Tuning a minibinder against a bacterial ChrR-like cupin domain-containing protein

Target sequence: MHAIVSDTADKHPETHHRGRDDLPYVTLIAGLEFKLLQVNADTGLWVVQTRFAPGLTIPRHKHTGDVYAVTFSGSWKYLEYPQVNIAGSYLYEPAGSMHTLHVPASNTEPTEVWFAINGANLNLDEQDNVESIWDTSFITALYLEECRKAGFPVPEVIGL

Starting 64-residue minibinder: MIKSDRPLDDKEFAEYMIELFDKWARKVIRKIEENGGMPEEEFERYVRFLIKLLELIVKYAKKL

The predicted pose of the binder on its target:
């Protein structure tokens, strides 16, 4: 909409805020916790903050859309690359990228990473067949149910 | 929109899933009407979302 729309009032989309402790962590798989910050079913976006246990490996997976990540603490890497992500590291994972996430077992501090993920994580078996899919629908349903099971109030996820 | 400072019981959770299902189903209809259709991939994303909500509705309604 253009300047003509601005004549209709002071209406505008709201800015949304979530403090550090406003959304709880729940478990996705052993060693991988997350909190779901935002979803957009129109685009297939899901935005999470994850917490990785030392020694975690997320098996090889392929992204159907672009992924952006910022590391807040700890350390982790994709096994396919020499680079180690630490606090302040920025990571761009283009659509079609495929990798295996690993957290050193020697880590002594929590590894926390923010991800904005478009589309799906296609989790692969040893023959590179799709074994399972993590997308907005799966992640949202899991988050809502796990929060309830863990005894948390209804989480206020942006975009629901 | 349900807001609560305590966890929902089985009935309340099923009702919340129904609220979300209704909200998103109506959004899909509105978008199709406004745009004269919807791209197949976007429609499939919404369908998967609605199916997941329905699965939870059924799961928790069966506990009542």
């Amino acid at each position: 909409m253009h300047a003509i729309v601005s004549d209709t009032a002071d209406k505008h989309p709201e800015t949304h805020h979530r403090g550090r402790d406003d959304l709880p962590y729940v478990t996705l798989i052993a060693g991988l916790e997350f909190k779901l910050l935002q979803v957009n079913a129109d685009t297939g976006l899901w935005v999470v903050q994850t917490r990785f246990a030392p020694g975690l490996t997320i098996p090889r997976h392929k992204h159907t859309g672009d992924v952006y990540a910022v590391t807040f603490s700890g350390s982790w890497k994709y096994l396919e690359y020499p680079q180690v992500n630490i606090a302040g590291s920025y990571l761009y994972e283009p659509a079609g990228s495929m990798h295996t996430l690993h957290v050193p077992a020697s880590n002594t501090e929590p590894t926390e990473v923010w991800f904005a993920i478009n589309g799906a994580n296609l989790n692969l078996d040893e023959q590179d067949n799709v074994e399972s899919i993590w997308d907005t629908s799966f992640i949202t349903a899991l988050y809502l149910e796990e929060c309830r099971k863990a005894g948390f109030p209804v989480p206020e996820v942006i975009g629901l | 929109m349900i807001k609560s400072d305590r966890p929902l019981d089985d009935k309340e959770f099923a009702e919340y899933m129904i609220e979300l299902f209704d909200k998103w189903a109506r959004k899909v209809i509105r978008k199709i009407e406004e745009n004269g259709g919807m791209p197949e991939e976007e429609f499939e994303r919404y369908v998967r979302f609605l199916i997941k909500l329905l699965e939870l509705i059924v799961k928790y309604a069966k506990k009542l």

The site spans a target helix, with exposed residues from S137 to K149, and nearby loops carrying A41, D42, D135, V154 and L160. The binder meets it with an N-terminal loop and two helices. All structures and binding effects here are computed, not measured.

Each variant mutates the reference, meaning the best binder so far, and its mutations carry forward only if predicted binding improves.

1. F13W/Y60G leaves predicted affinity about level with the starting design. In the binder's first helix, F13 lies against target L144, E145 and R148, while tryptophan keeps only R148. In the second helix, glycine gives up Y60's hydrogen bond and packing with target E145. Binder L56 picks up target L144 and binder K63 no longer crowds the like-charged target R148, which may offset the losses.

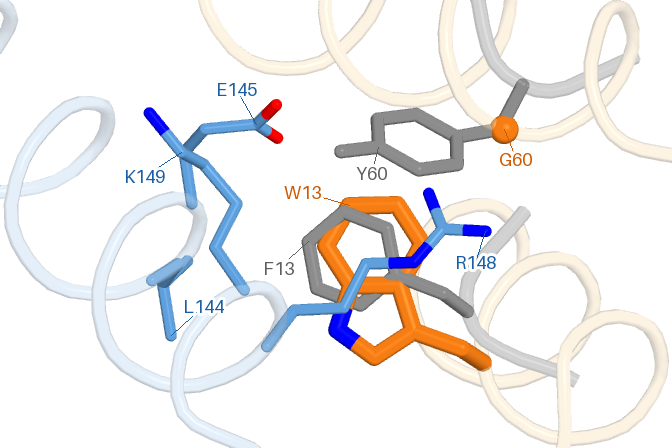
F13W/Y60G beside target L144, E145, R148 and K149, with old side chains gray, new ones orange and target residues blue. Throughout, dashed lines are the polar contacts of just the one model drawn; the text follows the consensus of the predictions, so the two can differ.

2. With F13I/Y46F, the binder is expected to bind much less tightly, and it has no reliable modelled position. Isoleucine replaces the flat ring that lay along the target helix. At position 46, in the second helix, phenylalanine lacks the hydroxyl that lets tyrosine hydrogen-bond to target D42. Either loss could be responsible.

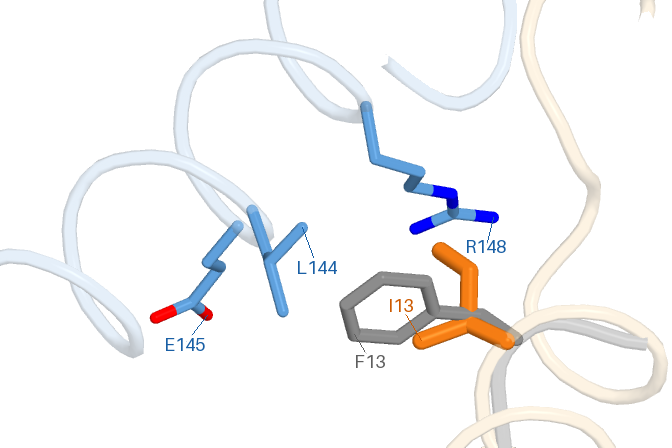
F13I laid onto the reference pose, near target L144, E145 and R148.

3. With R45H/F49N, the modelled complex seems far more loosely bound. Binder R45, in the second helix, hydrogen-bonds to the backbone of target A41 and D42 and rests against T43 and G44, whereas the shorter histidine makes no lasting contact. A turn along, asparagine keeps F49's contact with target S137 but loses T140. Reach and nonpolar bulk probably both matter here.

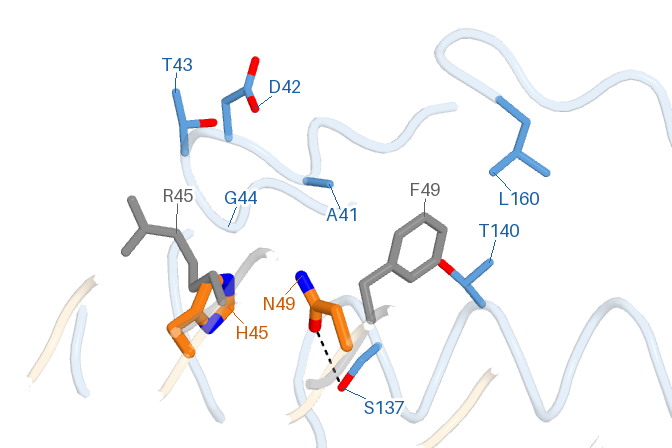
R45H/F49N with target A41 to G44, S137, T140 and L160.

4. Given K31R/K59Q, the binder is predicted to bind the target far less readily. Arginine preserves the salt bridge from the first helix to target D42. Glutamine, late in the second helix, turns the salt bridge with target E145 into a neutral hydrogen bond. The missing charge is the likelier cause, though the pair does not isolate it.

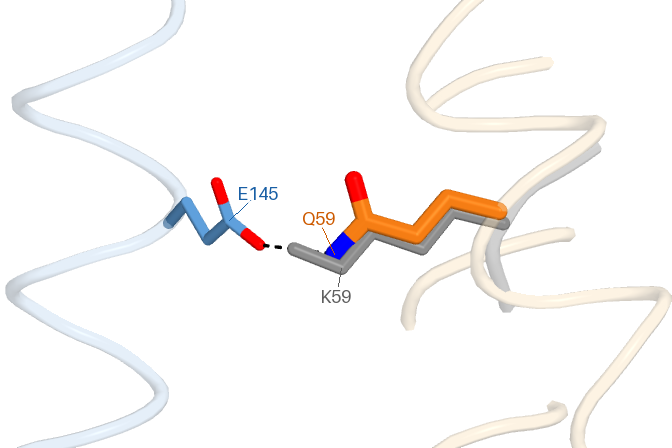
K59Q next to target E145.

5. Y46S/F49H brings a decline in predicted affinity. Serine has a hydroxyl, but apparently not the reach to replace Y46 against target A41 and D42. Histidine at 49 keeps target T140 and trades S137 for A41. Binder R45 also loses its hydrogen bond to the A41 backbone, suggesting that these neighbors hold the target loop together.

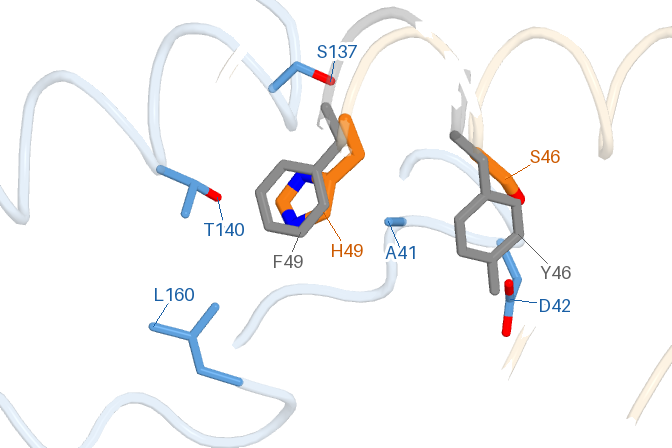
Y46S/F49H with target A41, D42, S137, T140 and L160.

6. With D5N/W24F, the binder is expected to bind more tightly, and this becomes the reference. Loop position 5 only grazes target P153, with or without its charge. In the first helix, phenylalanine gives up W24's contact with target G159 but keeps L160, which binder L20 now joins. The smaller ring may let nonpolar side chains close around that leucine, although D5N could also contribute.

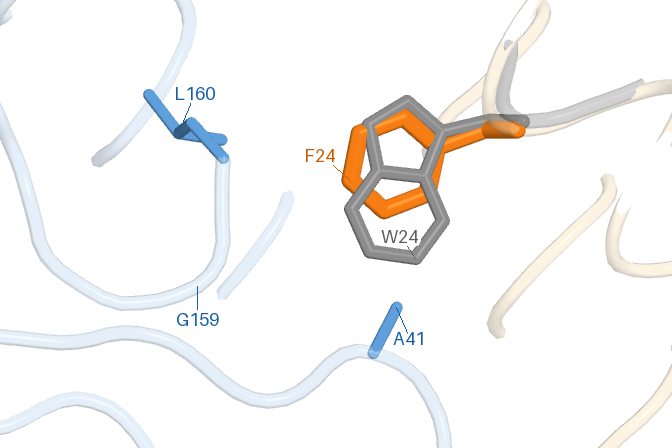
W24F with target A41, G159 and L160.

7. With Y16D/L56N, the predicted complex seems much looser, and the binder sits in a different pose. In the reference, Y16 in the first helix covers target V154, and L56 in the second rests on target A141 and E145. Now the aspartate forms a salt bridge with target K62, while the asparagine touches target A120 and hydrogen-bonds to D135. Small polar groups presumably cannot replace the packing that held the original arrangement.

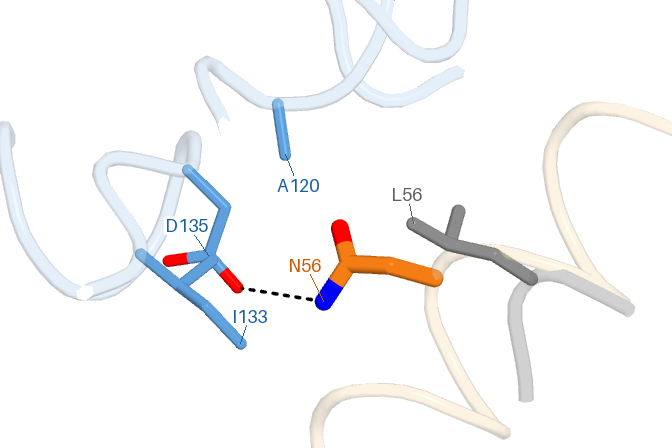
L56N with target A120, I133 and D135, with the old binder laid onto the new pose.

8. Carrying Y16R/Y60L, the binder is predicted to engage the target much less readily. Arginine still touches target V154, but brings a charge to a nonpolar spot. Leucine keeps Y60's contact with target R148 and loses E145, while binder L8 loses its backbone hydrogen bond to R148. Since variant 1 tolerates glycine at 60, the missing tyrosine alone is an unconvincing explanation.

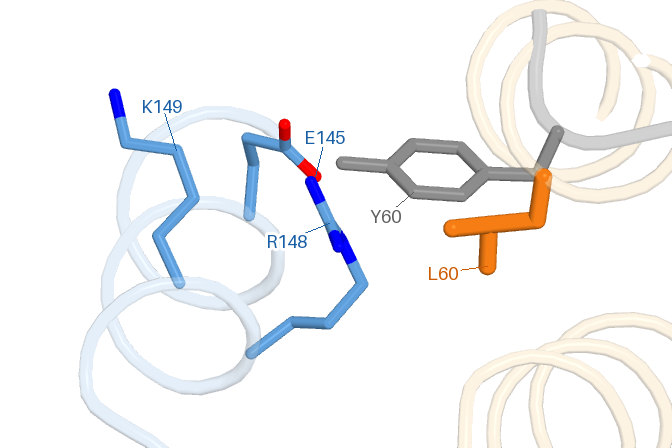
Y60L near target E145, R148 and K149.

9. Predicted affinity falls steeply with I2V/F13R, and no dependable pose emerges. Binder I2, in the opening loop, has no regular contact to lose, so suspicion falls on position 13. Arginine there would replace an aromatic ring with a positive charge close to target L144 and the already positive R148.

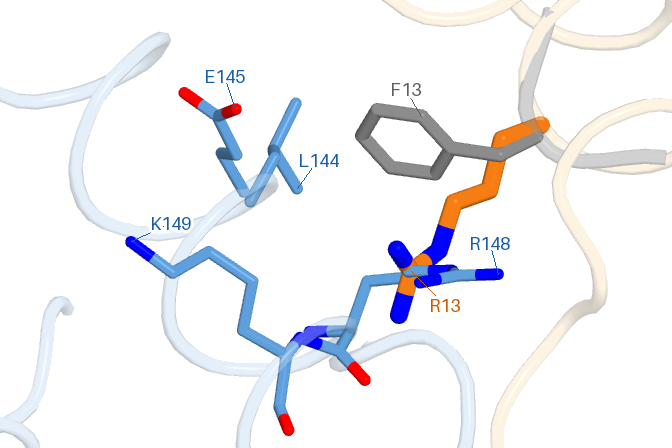
F13R laid onto the reference pose, near target L144, E145, R148 and K149.

10. With F49Y/L56F, the binder is expected to hold on far less tightly. Tyrosine keeps target S137 but moves from T140 toward A41 and T136, and binder L20 loses target L160. Phenylalanine at 56 touches the same target A141 and E145 as leucine. Both side chains grow, so crowding against the target helix is a plausible cause.

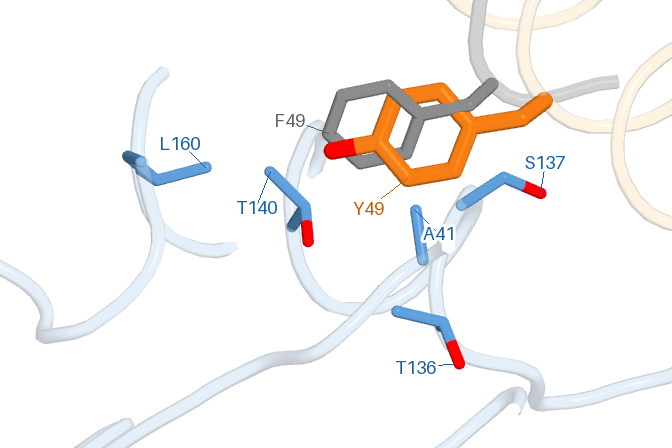
F49Y with target A41, T136, S137, T140 and L160.

11. With F13W/K52G, the modelled complex seems more loosely bound. Tryptophan again loses target L144 and E145, this time touching V154 as well as R148. In the second helix, K52 lies across target S137 and A141, which glycine scarcely reaches. F13W is tolerated in variant 1, which points toward the loss of lysine's long side chain, though the reference has since changed.

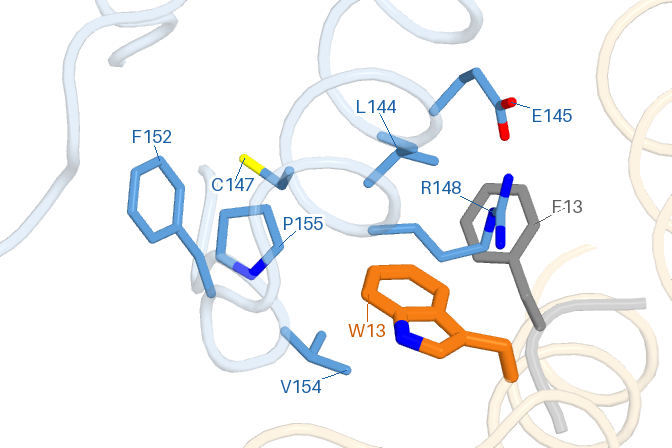
F13W with target L144, E145, C147, R148, F152, V154 and P155.

12. With D9E/K59Y in place, the binder is predicted to bind far less readily. Loop position 9 stays acidic and only brushes target R148. Tyrosine at 59 gives up the salt bridge and hardly meets target E145. Together with variant 4, this suggests that E145 favors a positive partner here.

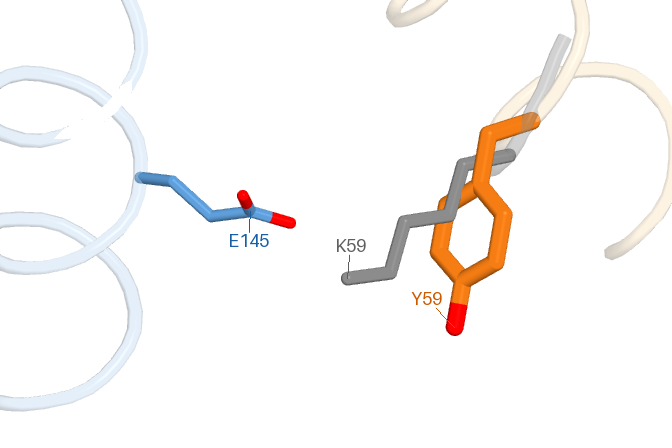
K59Y next to target E145.

13. Y16F/R45K lowers predicted affinity. Phenylalanine still covers target V154, but lysine only skims target A41, D42 and T43, losing R45's hydrogen bonds to the backbone. Since the charge is unchanged, the loop probably favors arginine's broad guanidinium group, which can donate hydrogen bonds in several directions.

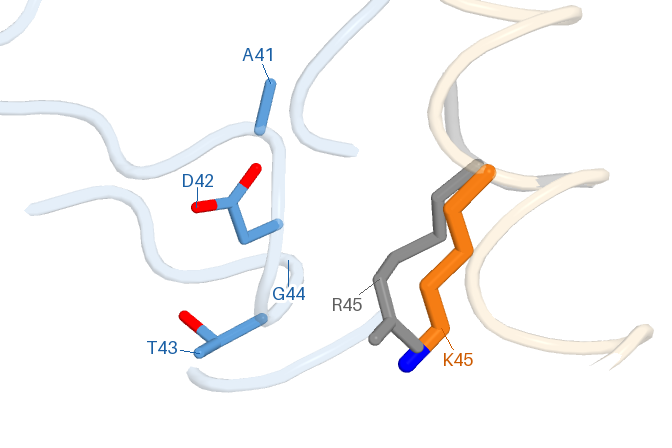
R45K with target A41, D42, T43 and G44.

14. With F49L/L53F, the binder is expected to bind more tightly, and the reference takes on both mutations. Leucine at 49 preserves the contacts with target S137 and T140. A turn further along, phenylalanine reaches T140, where L53 made no consistent contact. Shifting the ring may fill this surface better, though neither mutation is tried alone. The gain comes even as binder K27 loses a salt bridge to target D42.

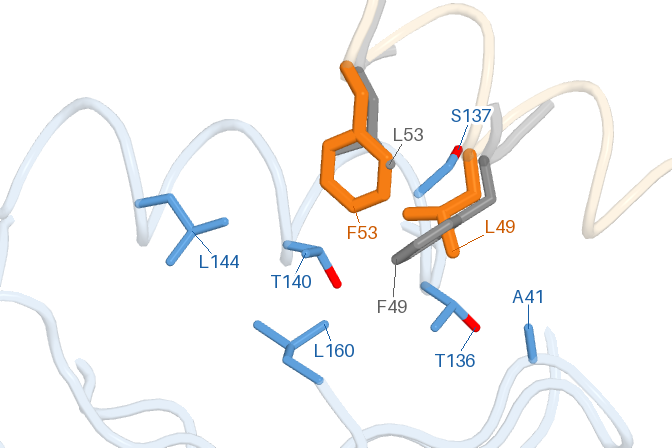
F49L/L53F with target A41, T136, S137, T140, L144 and L160.

15. With S4A/A14I, the modelled complex seems about as tightly bound as before. Loop residue S4 only brushes target P153 and V154, and alanine just P153. Position 14, in the first helix, stays clear of the target with either side chain. Binder F13 loses target E145 and binder M17 loses target L144, at no evident cost.

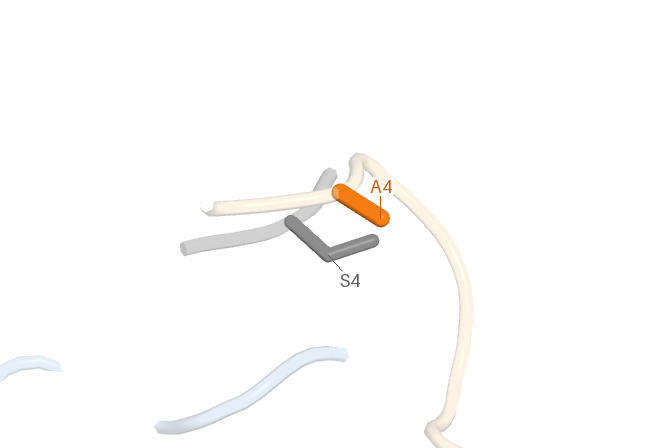
S4A, with no target residue close enough to be drawn.

16. Given R6I/Y46T, the binder is predicted to bind less readily. Loop position 6 is marginal before and after, at most grazing target P153 and V154. Threonine hardly reaches target A41 and D42 and loses Y46's hydrogen bond. As with serine in variant 5, a hydroxyl on a short side chain appears to be a poor substitute.

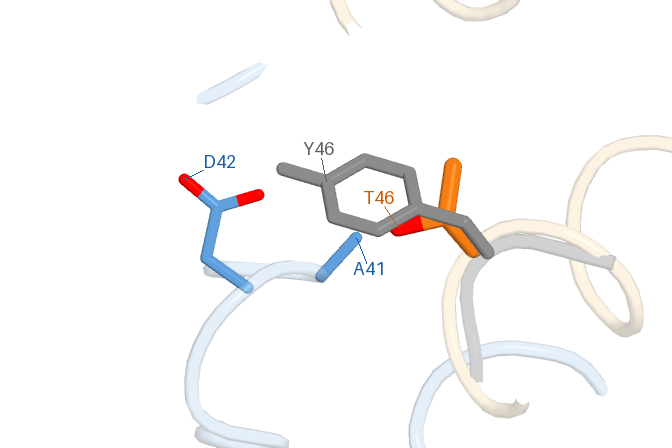
Y46T with target A41 and D42.

17. S4A/K27R makes essentially no difference to predicted affinity. Position 4 again only skims target P153 and V154. In the first helix, K27 lightly touches target D42, while arginine lightly touches target G159 instead. Both positions seem too peripheral for these modest substitutions to matter.

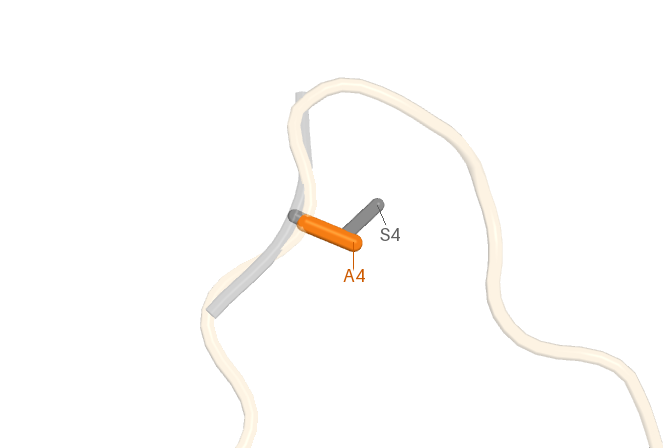
S4A in the binder's loop, with no target residue near enough to show.

18. With L8Y/K52E, the binder is expected to bind much less tightly, and its placement becomes uncertain. Loop residue L8 normally rests against target V154 and hydrogen-bonds through its backbone to R148, an arrangement the larger tyrosine might disturb. Glutamate at 52 reverses the charge over target S137 and A141, not far from the acidic D135. Without a trustworthy pose, both explanations are tentative.

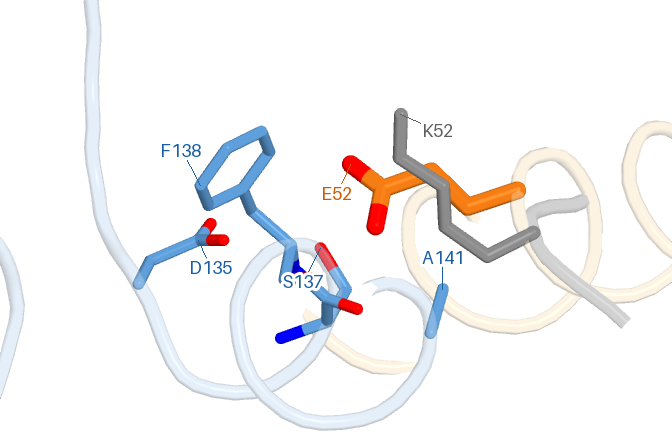
K52E laid onto the reference pose, near target D135, S137, F138 and A141.

19. With R48N/Y60K, the predicted complex seems far more loosely bound and has no convincing pose. Asparagine, in the second helix, cannot form R48's salt bridge with target D135. Lysine at 60 could in principle pair with target E145, but would also put positive charge near target R148 and K149. The two effects cannot be separated.

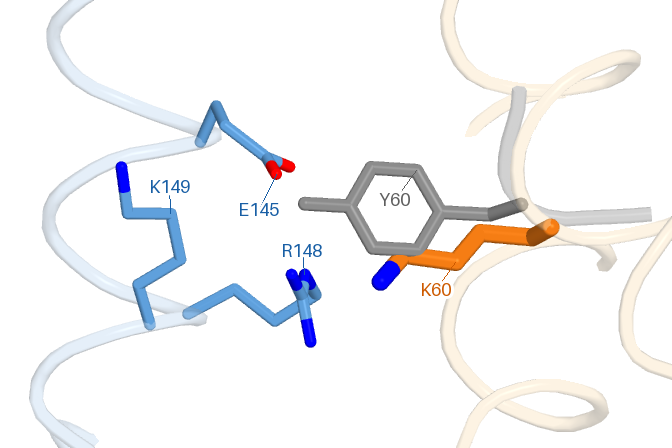
Y60K near target E145, R148 and K149.

The best design is variant 14, which carries D5N/W24F/F49L/L53F. It has a confidently modelled interface and is predicted to bind far better than the start.

Final sequence: MIKSNRPLDDKEFAEYMIELFDKFARKVIRKIEENGGMPEEEFERYVRLLIKFLELIVKYAKKL

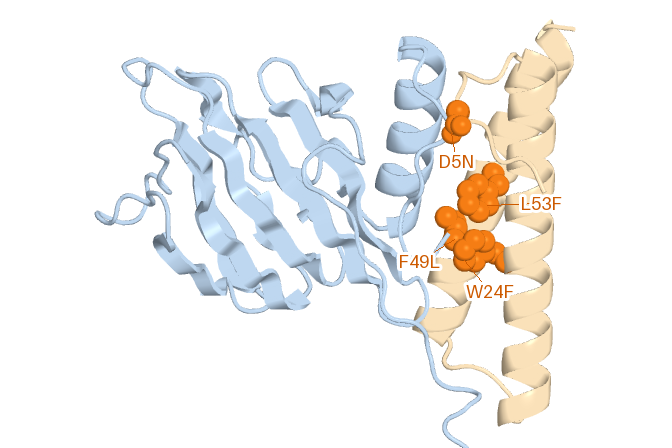
The whole final complex, with the target pale blue, the binder pale orange and side chains that differ from the start as orange spheres.

What does this target want? Because mutations come in pairs, single-position preferences are inferences. Along the target helix and nearby loops, the predictions favor well-fitted nonpolar packing: binder F24 against target L160, L49 and F53 against target T140, and L56 against target A141. They also favor rings at binder 13 and 16, facing target R148 and V154, with binder L8 helping to hold that end.

Around this packing, the favored designs keep specific polar partners. Binder R45 bonds to the backbone of target A41 and D42, and binder Y46 supplies both a ring and a hydroxyl to that loop. Binder K59 pairs with target E145, R48 with target D135, K31 with target D42 and D10 with target R148, while binder K52 lies across target S137 and A141. Binder Y60 also meets E145, though one variant does without it. Positions 4, 14 and 27 tolerate the changes tried.

The predictions argue against small polar or charged residues in the nonpolar positions, extra bulk at 49 and 56 together, shorter side chains at 45, 46 and 52, and removing the positive charges that face target D135 and E145.